Fitting a nanobody to a charged patch on a Streptomyces DUF7768 protein

A protein surface that mixes charged and oily groups poses an awkward chemical problem. Its carboxylates are comfortable in water, and a binder that covers them has to replace the hydrogen bonds they lose. The nonpolar side chains right beside them call for close, dry packing. The site considered here, on a DUF7768 domain-containing protein from Streptomyces, has both: aspartates, glutamates and arginines surround a phenylalanine, a valine and a tyrosine.

The target sequence is: MIEAKPASPLLVYVACPSRMASRADEFQNVVVEGGHAPLNPFLAFPYPLFEGGPPGRERTLEWCCRLIDICDEVWLFGISAGTLFEVQHLLSRGRRKDLRDFTDVYDDEVETRRFELEQLIAQA

The starting nanobody is: QVQLVESGGGSVQAGGSLRLSCAASGSISGFMKMGWYRQAPGKQRELVAAILSSGYISYADFVKGRFTISRDNAKNTVYLQMNSLKPEDTAVYYCKAIRINEDNPHLLDHYWGQGTQVTVSS

A model of the two together, with the target as the first chain:
């Protein structure tokens, strides 16, 4: 047995743009490998039934923000209008310390999108 | 700190090939991402190719199957095999690596090499 004490497992919201949804399983595995439980919004709210269905985008984002409120941390894997809305929600709760920004690793479009995220964080 | 040293650049005629190497001064198995960027005179630095610790690989659209990124953890080295080179591929090519900061796991450390010149003549 390794003598290091295990960290308390966290519930982690997987913040992922819809353009990267095909990789959401990859991102939830990143959370699992960190010893935590992922909350994957694409499994909780399948696109055809929610964002692309009768509830629509706005209602679905409201539910995603409610999920963020119960998660211990938000791990950000890409930058989009949707994930920026989720980050803004987290920041509006004074929870900047609960944001882990992985966009430099996983978002192939980060160079063209980073400015928007940086501006949002700077206003907090 | 980790140092990254690129090699394998040089001059070739259009249609030729080059293989870039990026040797790290320490183990690369701990890096989340390693990759190649390039910067041509008067242009912004742009991603060419990246490989994640998971084995996930991405390429910029302009690569169009001409380049292949790979790594050798035993040699602590990442490679970029560049085939079918065009004059517009002329640039300084930089190696980049990213890992989690040892003191604050919410931060990422970014390491850059000093670059290697690639010149493709028509």
């Amino acid at each position: 047995m390794i003598e290091a004490k295990p960290a308390s497992p966290l519930l982690v919201y997987v913040a992922c743009p819809s353009r990267m949804a095909s990789r959401a399983d990859e991102f939830q595995n990143v959370v699992v490998e960190g010893g935590h439980a992922p909350l994957n919004p694409f499994l909780a709210f399948p696109y055809p039934l929610f964002e692309g269905g009768p509830p629509g985008r706005e209602r679905t984002l409201e539910w995603c923000c409610r999920l963020i409120d119960i998660c211990d941390e938000v791990w950000l894997f890409g930058i989009s209008a949707g994930t920026l809305f989720e980050v803004q929600h987290l920041l509006s709760r004074g929870r900047r310390k609960d944001l882990r920004d992985f966009t430099d690793v996983y978002d192939d479009e980060v160079e063209t999108r980073r400015f928007e995220l940086e501006q949002l964080i700077a206003q907090a | 700190q980790v140092q990254l040293v690129e090699s394998g650049g040089g001059s070739v005629q259009a249609g030729g090939s080059l293989r870039l190497s990026c040797a790290a001064s320490g183990s690369i198995s701990g890096f989340m991402k390693m990759g190649w960027y390039r910067q041509a005179p008067g242009k912004q630095r742009e991603l060419v190719a990246a490989i994640l610790s998971s084995g996930y690989i991405s390429y910029a659209d302009f690569v169009k199957g001409r380049f292949t990124i790979s790594r050798d953890n035993a040699k602590n080295t990442v490679y970029l095999q560049m085939n079918s080179l065009k004059p517009e591929d002329t640039a300084v090519y930089y190696c980049k690596a990213i890992r989690i900061n040892e003191d604050n796991p919410h931060l990422l450390d970014h390491y850059w090499g000093q670059g290697t010149q690639v010149t493709v003549s028509s």

All structures and binding effects here come from computation, not measurement, and they may be mistaken. Residues are numbered sequentially along each chain, without an antibody numbering scheme.

In the starting model, the binder's CDR1 loop lays Met32 against target Phe102, Val105 and Tyr106, while Lys33 hydrogen bonds to the backbone of target Asp104. From CDR2, Leu52 meets target Tyr106, Tyr56 leans on target Arg23, and Ser58 hydrogen bonds to target Asp108. CDR3 covers target Asp104 with Ile98 and His110, and reaches toward target Glu73 and Arg100 with Pro105 and His106. Each trial makes one or more substitutions in the best design so far, which at first is this starting nanobody.

Trial 1 makes p.Tyr56His, and predicted binding is essentially unchanged. The CDR2 tyrosine rests against target Arg23, on a helix, and histidine does the same. Flat rings often lie well along an arginine side chain, so the smaller ring may offer much the same surface. With no clear gain, Tyr56 stays.

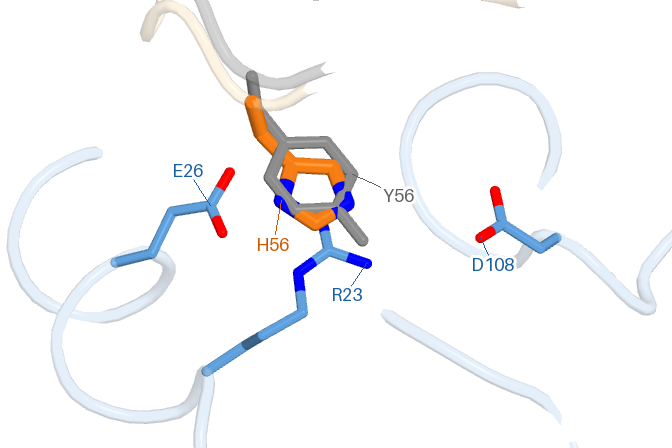
The p.Tyr56His substitution near target Arg23, Glu26 and Asp108, with the old side chain in gray, the new one in orange and target residues in blue. In every panel, a dashed line is a polar contact in that particular model; the discussion ignores those that don't recur across predictions.

Trial 2, p.Leu108Phe, underperforms in silico by a wide margin. Binder Leu108, in CDR3, only grazes target Asp101 and Val105, and with phenylalanine the complex no longer has a reliable modelled arrangement. A loose contact can look like room to fill, but a large nonpolar ring has no good way to satisfy the nearby aspartates, which may be the difficulty.

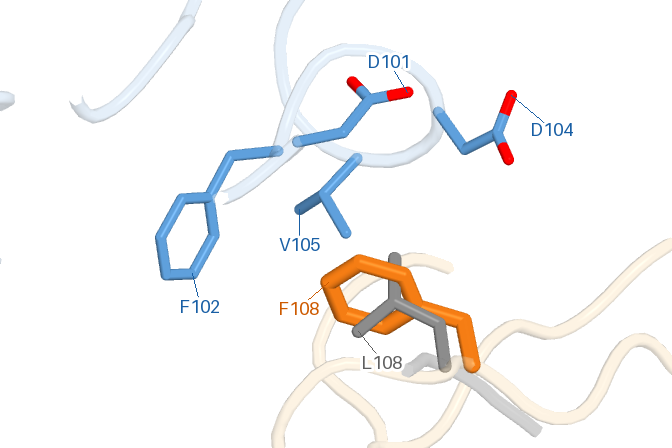
The p.Leu108Phe substitution with target Asp101, Phe102, Asp104 and Val105.

With p.Leu52Trp in trial 3, predicted binding is sharply reduced. The CDR2 leucine sits against target Tyr106, whereas the tryptophan variant cannot be placed on the target with confidence. An indole is much bigger than a leucine side chain and plausibly does not fit the space beside that tyrosine.

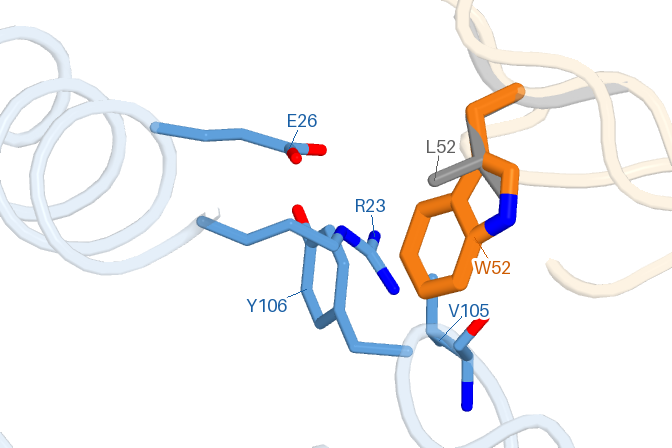
The p.Leu52Trp variant laid onto the earlier design's pose, with target Arg23, Glu26, Val105 and Tyr106.

Trial 4 tests p.Ile98Leu, which greatly underperforms in silico. Binder Ile98 nestles against target Asp104 and Val105, and with leucine the docking becomes uncertain. The two side chains have identical atoms, but isoleucine branches one carbon nearer the backbone. This suggests that shape matters here, either for meeting the target or for supporting the base of CDR3.

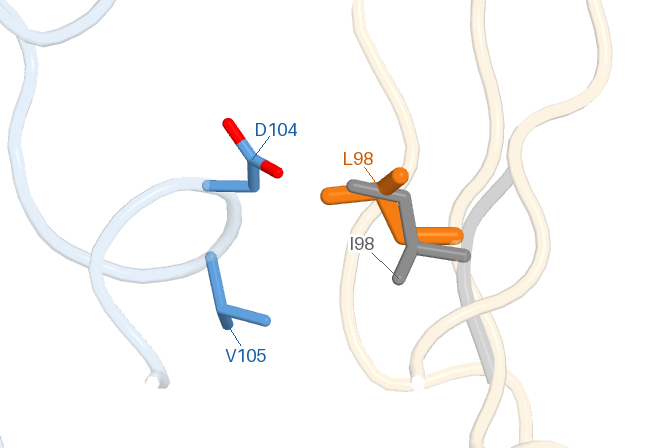
The p.Ile98Leu substitution beside target Asp104 and Val105.

Trial 5 pairs p.Ile100Thr + p.Pro105Leu, and predicted binding is reduced. Binder Ile100 brushes target Arg100, while threonine makes no lasting contact. Binder position 105 keeps its hydrogen bond to Arg100, which is understandable because that bond comes from the binder's backbone. The cost could lie in the lost nonpolar surface or in a CDR3 loosened by removing proline, and this trial cannot separate them.

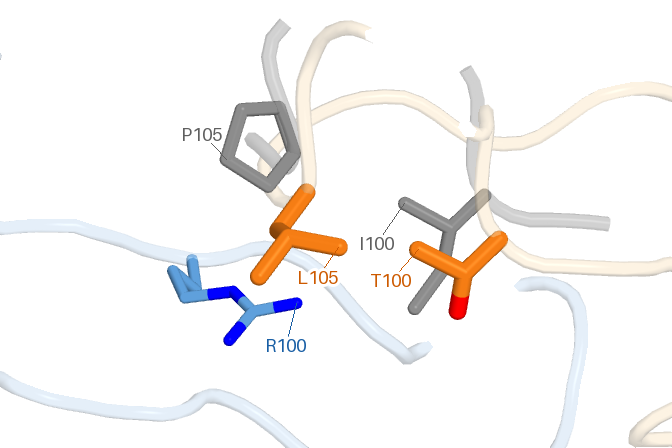
The p.Ile100Thr + p.Pro105Leu substitutions near target Arg100.

For p.Ile98Lys + p.Pro105Gln, in trial 6, predicted binding falls steeply. No dependable complex emerges to replace the one in which binder Ile98 touches target Asp104 and Val105 and binder Pro105 bonds to target Arg100. Lysine might seem a natural partner for an aspartate, but it gives up the compact branched shape next to the valine. That reading agrees with trial 4, though the glutamine may contribute too.

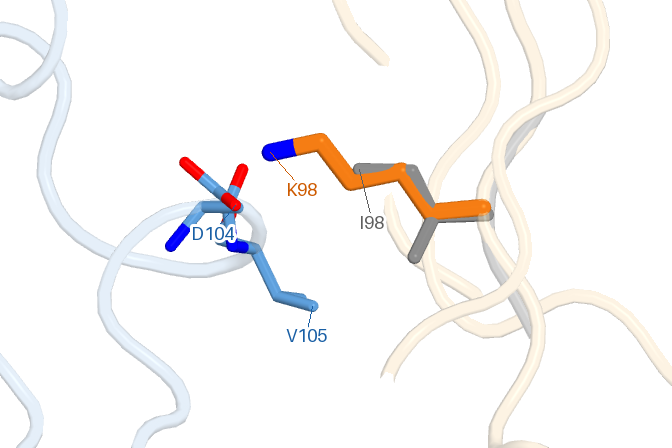
The p.Ile98Lys substitution, with the variant laid onto the earlier design's pose, beside target Asp104 and Val105.

Trial 7 combines p.Pro105Gln + p.His106Glu and underperforms badly in silico. Binder His106 hydrogen bonds to target Glu73 and to the backbone of target Lys97, and lies along Arg100. The variant has no convincing bound arrangement. Glutamate would put a negative charge near Glu73 and cannot ordinarily donate a hydrogen bond, so it is a reasonable suspect, but the proline is gone as well.

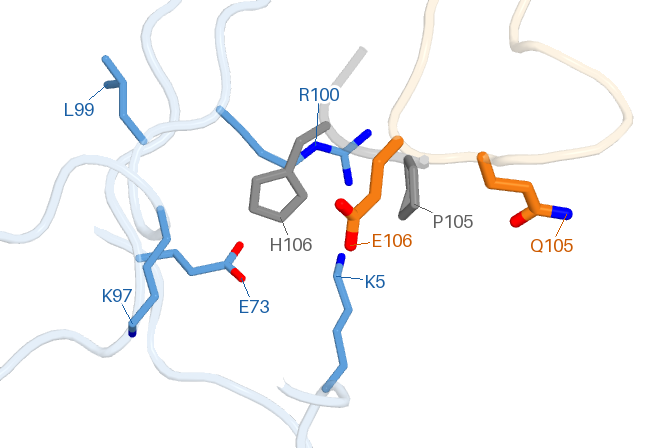
The p.Pro105Gln + p.His106Glu substitutions with target Glu73, Lys97, Leu99 and Arg100.

In trial 8, p.Ser54Gly + p.Ile100Leu leaves predicted binding much reduced. Binder Ser54, in CDR2, lightly touches target Glu26, and glycine loses that contact. At binder position 100, a faint contact with target Arg100 gives way to an equally faint one with Phe102. Such small differences do not explain so large a drop.

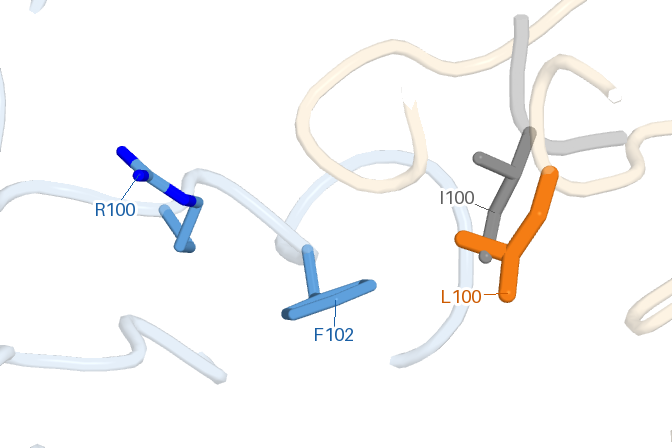
The p.Ile100Leu substitution near target Arg100 and Phe102.

Trial 9 brings p.Tyr56Asn + p.Leu108Pro, and the variant strongly underperforms in silico. Its position on the target is unresolved. Asparagine removes the binder's ring from target Arg23, while proline restricts the CDR3 backbone where leucine skims target Asp101 and Val105. Either could be responsible.

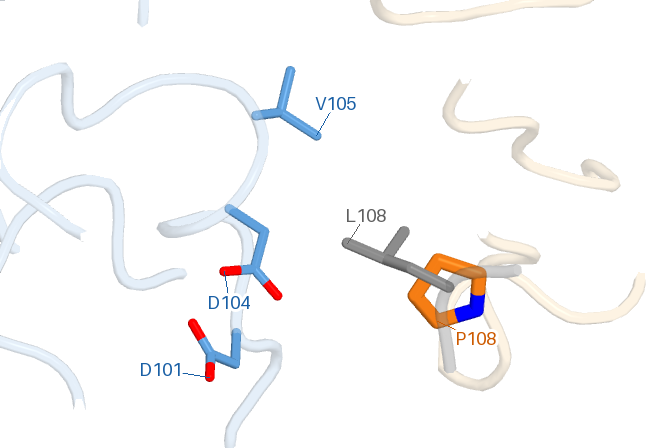
The p.Leu108Pro substitution, with the variant laid onto the earlier design's pose, near target Asp101, Asp104 and Val105.

Trial 10 makes p.Tyr56Met + p.Leu108Ile, and predicted binding drops heavily. Here too the model finds no trustworthy complex. Flexible methionine replaces the flat ring against target Arg23, and isoleucine changes the branching near target Asp101 and Val105. Only histidine has matched tyrosine at binder position 56, which hints at a preference for a ring, but both nonaromatic replacements arrive alongside a change at position 108.

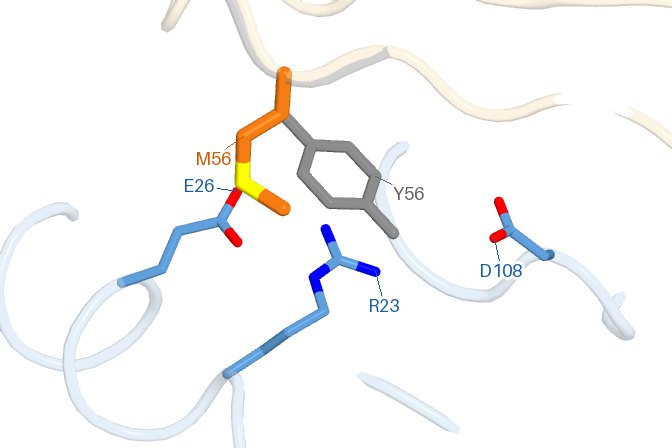
The p.Tyr56Met substitution, with the variant laid onto the earlier design's pose, near target Arg23, Glu26 and Asp108.

Trial 11, p.Leu108His, outperforms the best design so far in silico. Where leucine has only glancing contacts, histidine settles against target Phe102 and Asp104 and hydrogen bonds to the aspartate. The comparison with phenylalanine in trial 2 is instructive: both are rings, but the smaller imidazole also carries a hydrogen-bond donor, and that probably suits this half-polar spot.

The interface shifts elsewhere too. Binder Lys33 gains a salt bridge to target Asp108, and framework Leu47 comes up against the same residue. Meanwhile binder Met32 loses touch with target Tyr106, and binder His106 loses its bond to target Glu73. The net effect is favorable, and His108 is carried forward.

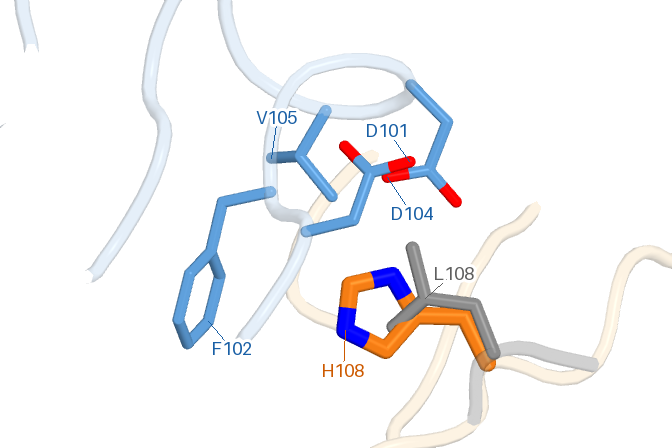
The p.Leu108His substitution among target Asp101, Phe102, Asp104 and Val105.

Trial 12 applies p.Lys33Arg + p.His108Leu to this new design, and predicted binding is reduced. At binder position 33, arginine keeps the salt bridge to target Asp108 and both the packing and the backbone hydrogen bond at target Val105, but drops lysine's bond to the Asp104 backbone. The restored leucine gives up histidine's contacts with target Phe102 and Asp104 and again just grazes Asp101 and Val105. Given trial 11, losing the histidine is the likelier cause, and it stays in the design.

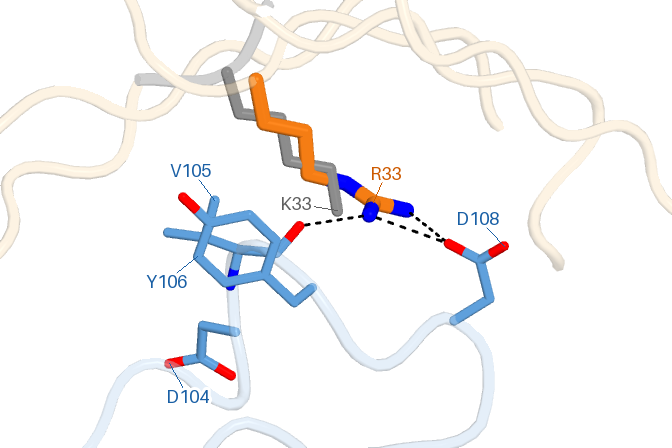
The p.Lys33Arg substitution with target Asp104, Val105, Tyr106 and Asp108.

With p.Lys33Arg + p.His106Tyr in trial 13, predicted binding is improved. Arginine makes the same contacts as in the previous trial. Binder His106 is by now only resting against target Arg100, whereas tyrosine keeps that contact, lies against target Glu73 and hydrogen bonds to it. A longer ring tipped with a hydroxyl seems well suited to spanning these two strand residues. The new contacts point to the tyrosine, but neither substitution is tested alone on this design, and both are carried forward.

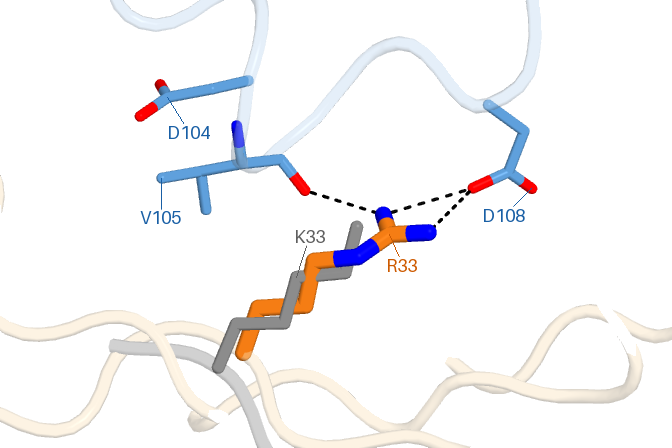
The p.Lys33Arg substitution beside target Asp104, Val105 and Asp108.

Trial 14 introduces p.Leu52Val + p.Asp103Ile, which outperforms the best design so far in silico. Binder Val52 touches target Tyr106 just as leucine does, and nearby binder Ser54 now fits against target Glu26. Binder position 103, in CDR3, has no steady target contact before or after. The smaller valine may let CDR2 settle closer, consistent with the result for bulky tryptophan, or removing a negative charge may help near an acidic surface. The credit cannot be divided, and both substitutions are kept.

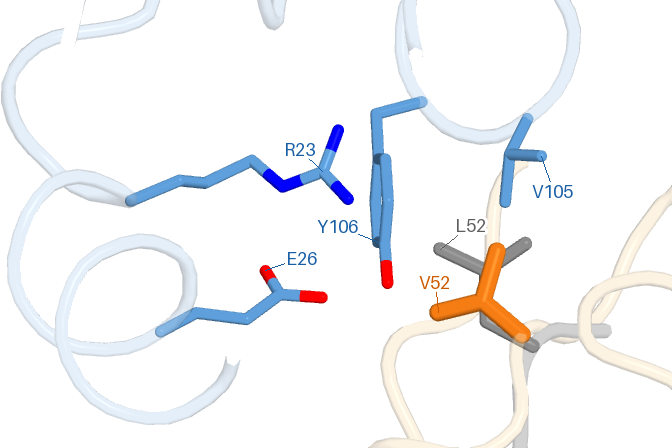
The p.Leu52Val substitution with target Arg23, Glu26, Val105 and Tyr106.

In trial 15, p.Ser29Gly + p.Pro105Asn leaves predicted binding about level. Binder position 29, in CDR1, makes no persistent target contact with either residue, and Asn105 preserves the backbone hydrogen bond to target Arg100. Proline therefore appears dispensable, at least in this design, which is a reason not to blame its loss alone for trials 5 to 7. Neither substitution is adopted.

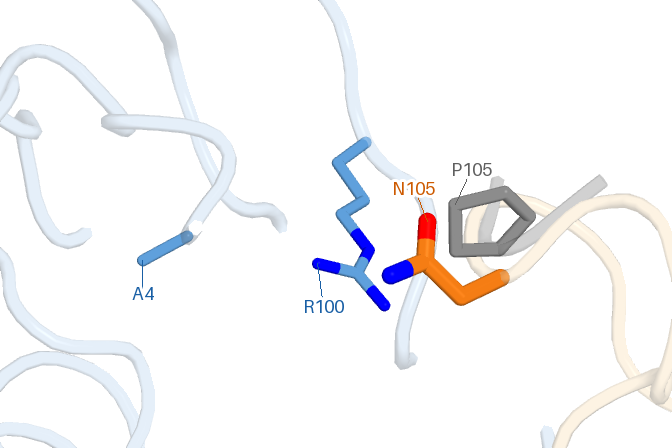
The p.Pro105Asn substitution near target Ala4 and Arg100.

Trial 16 makes p.Met32Ile, with no clear change in predicted binding. Methionine and isoleucine both sit against target Val105, so this CDR1 position seems less particular about nonpolar shape than binder position 98. Met32 remains.

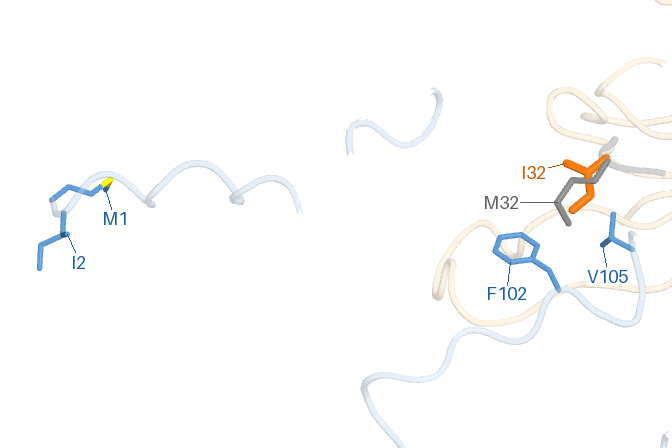
The p.Met32Ile substitution with target Met1, Ile2, Phe102 and Val105.

Trial 17, p.Ser54Trp, underperforms in silico by a large margin. Binder Ser54 fits against target Glu26 and hydrogen bonds to it. Tryptophan loses both interactions and instead meets target Asn29, Val30 and Glu33. The indole is probably too large to sit where the serine does, and its new contacts apparently do not compensate. Ser54 is retained.

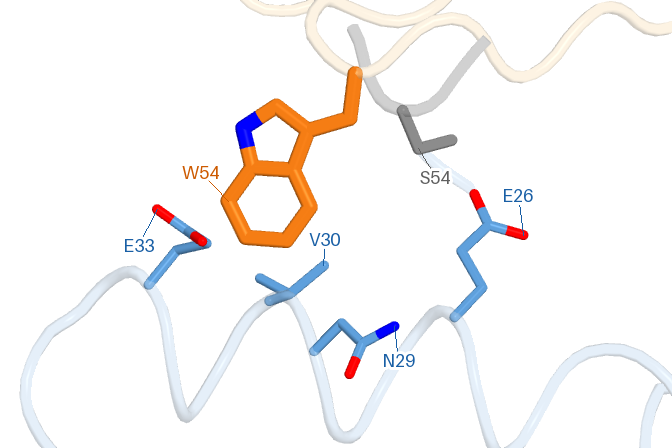
The p.Ser54Trp substitution with target Glu26, Asn29, Val30 and Glu33.

The overall best is the design from trial 14, carrying p.Lys33Arg + p.Leu52Val + p.Asp103Ile + p.His106Tyr + p.Leu108His. It far outperforms the starting nanobody in silico, and its interface is modelled with confidence.

Its sequence is: QVQLVESGGGSVQAGGSLRLSCAASGSISGFMRMGWYRQAPGKQRELVAAIVSSGYISYADFVKGRFTISRDNAKNTVYLQMNSLKPEDTAVYYCKAIRINEINPYLHDHYWGQGTQVTVSS

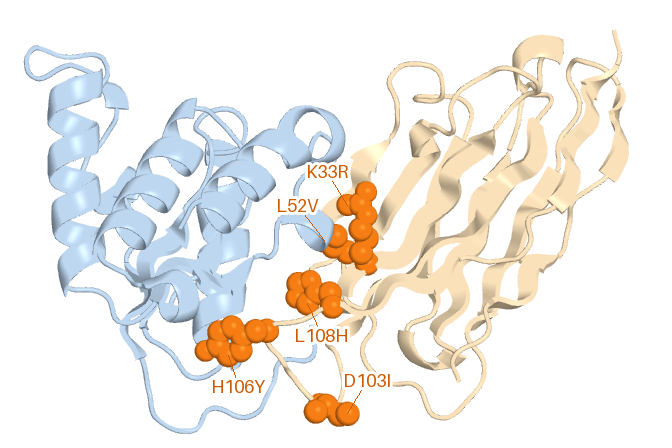
The whole final complex, with the target in pale blue, the binder in pale orange and the side chains that differ from the start as orange spheres.

For this target, the predictions favor close nonpolar packing around its Val105 and Tyr106, surrounded by partners for its carboxylates. The binder supplies the packing with isoleucine at 98, methionine or isoleucine at 32, and a modest aliphatic side chain such as valine at 52. Histidine at binder position 108 has the clearest individual support, meeting target Phe102 and bonding to Asp104, which binder His110 also engages. Target Asp108 is served by a positive side chain at binder position 33, along with Ser58 and Leu47. At the edges, the models favor a small serine at 54 for target Glu26, a ring at 56 for target Arg23, and tyrosine at 106 for target Glu73 and Arg100, with the backbone at binder position 105 also holding that arginine.

The same predictions argue against tryptophan at binder positions 52 and 54, phenylalanine at 108, and even a swap to leucine at 98. More tentatively, since the evidence comes from paired substitutions, they discourage an acidic residue facing target Glu73, losing the ring at binder position 56, and replacing binder Ile100. Added bulk is best supported where it also brings a hydrogen-bond donor to a nearby carboxylate.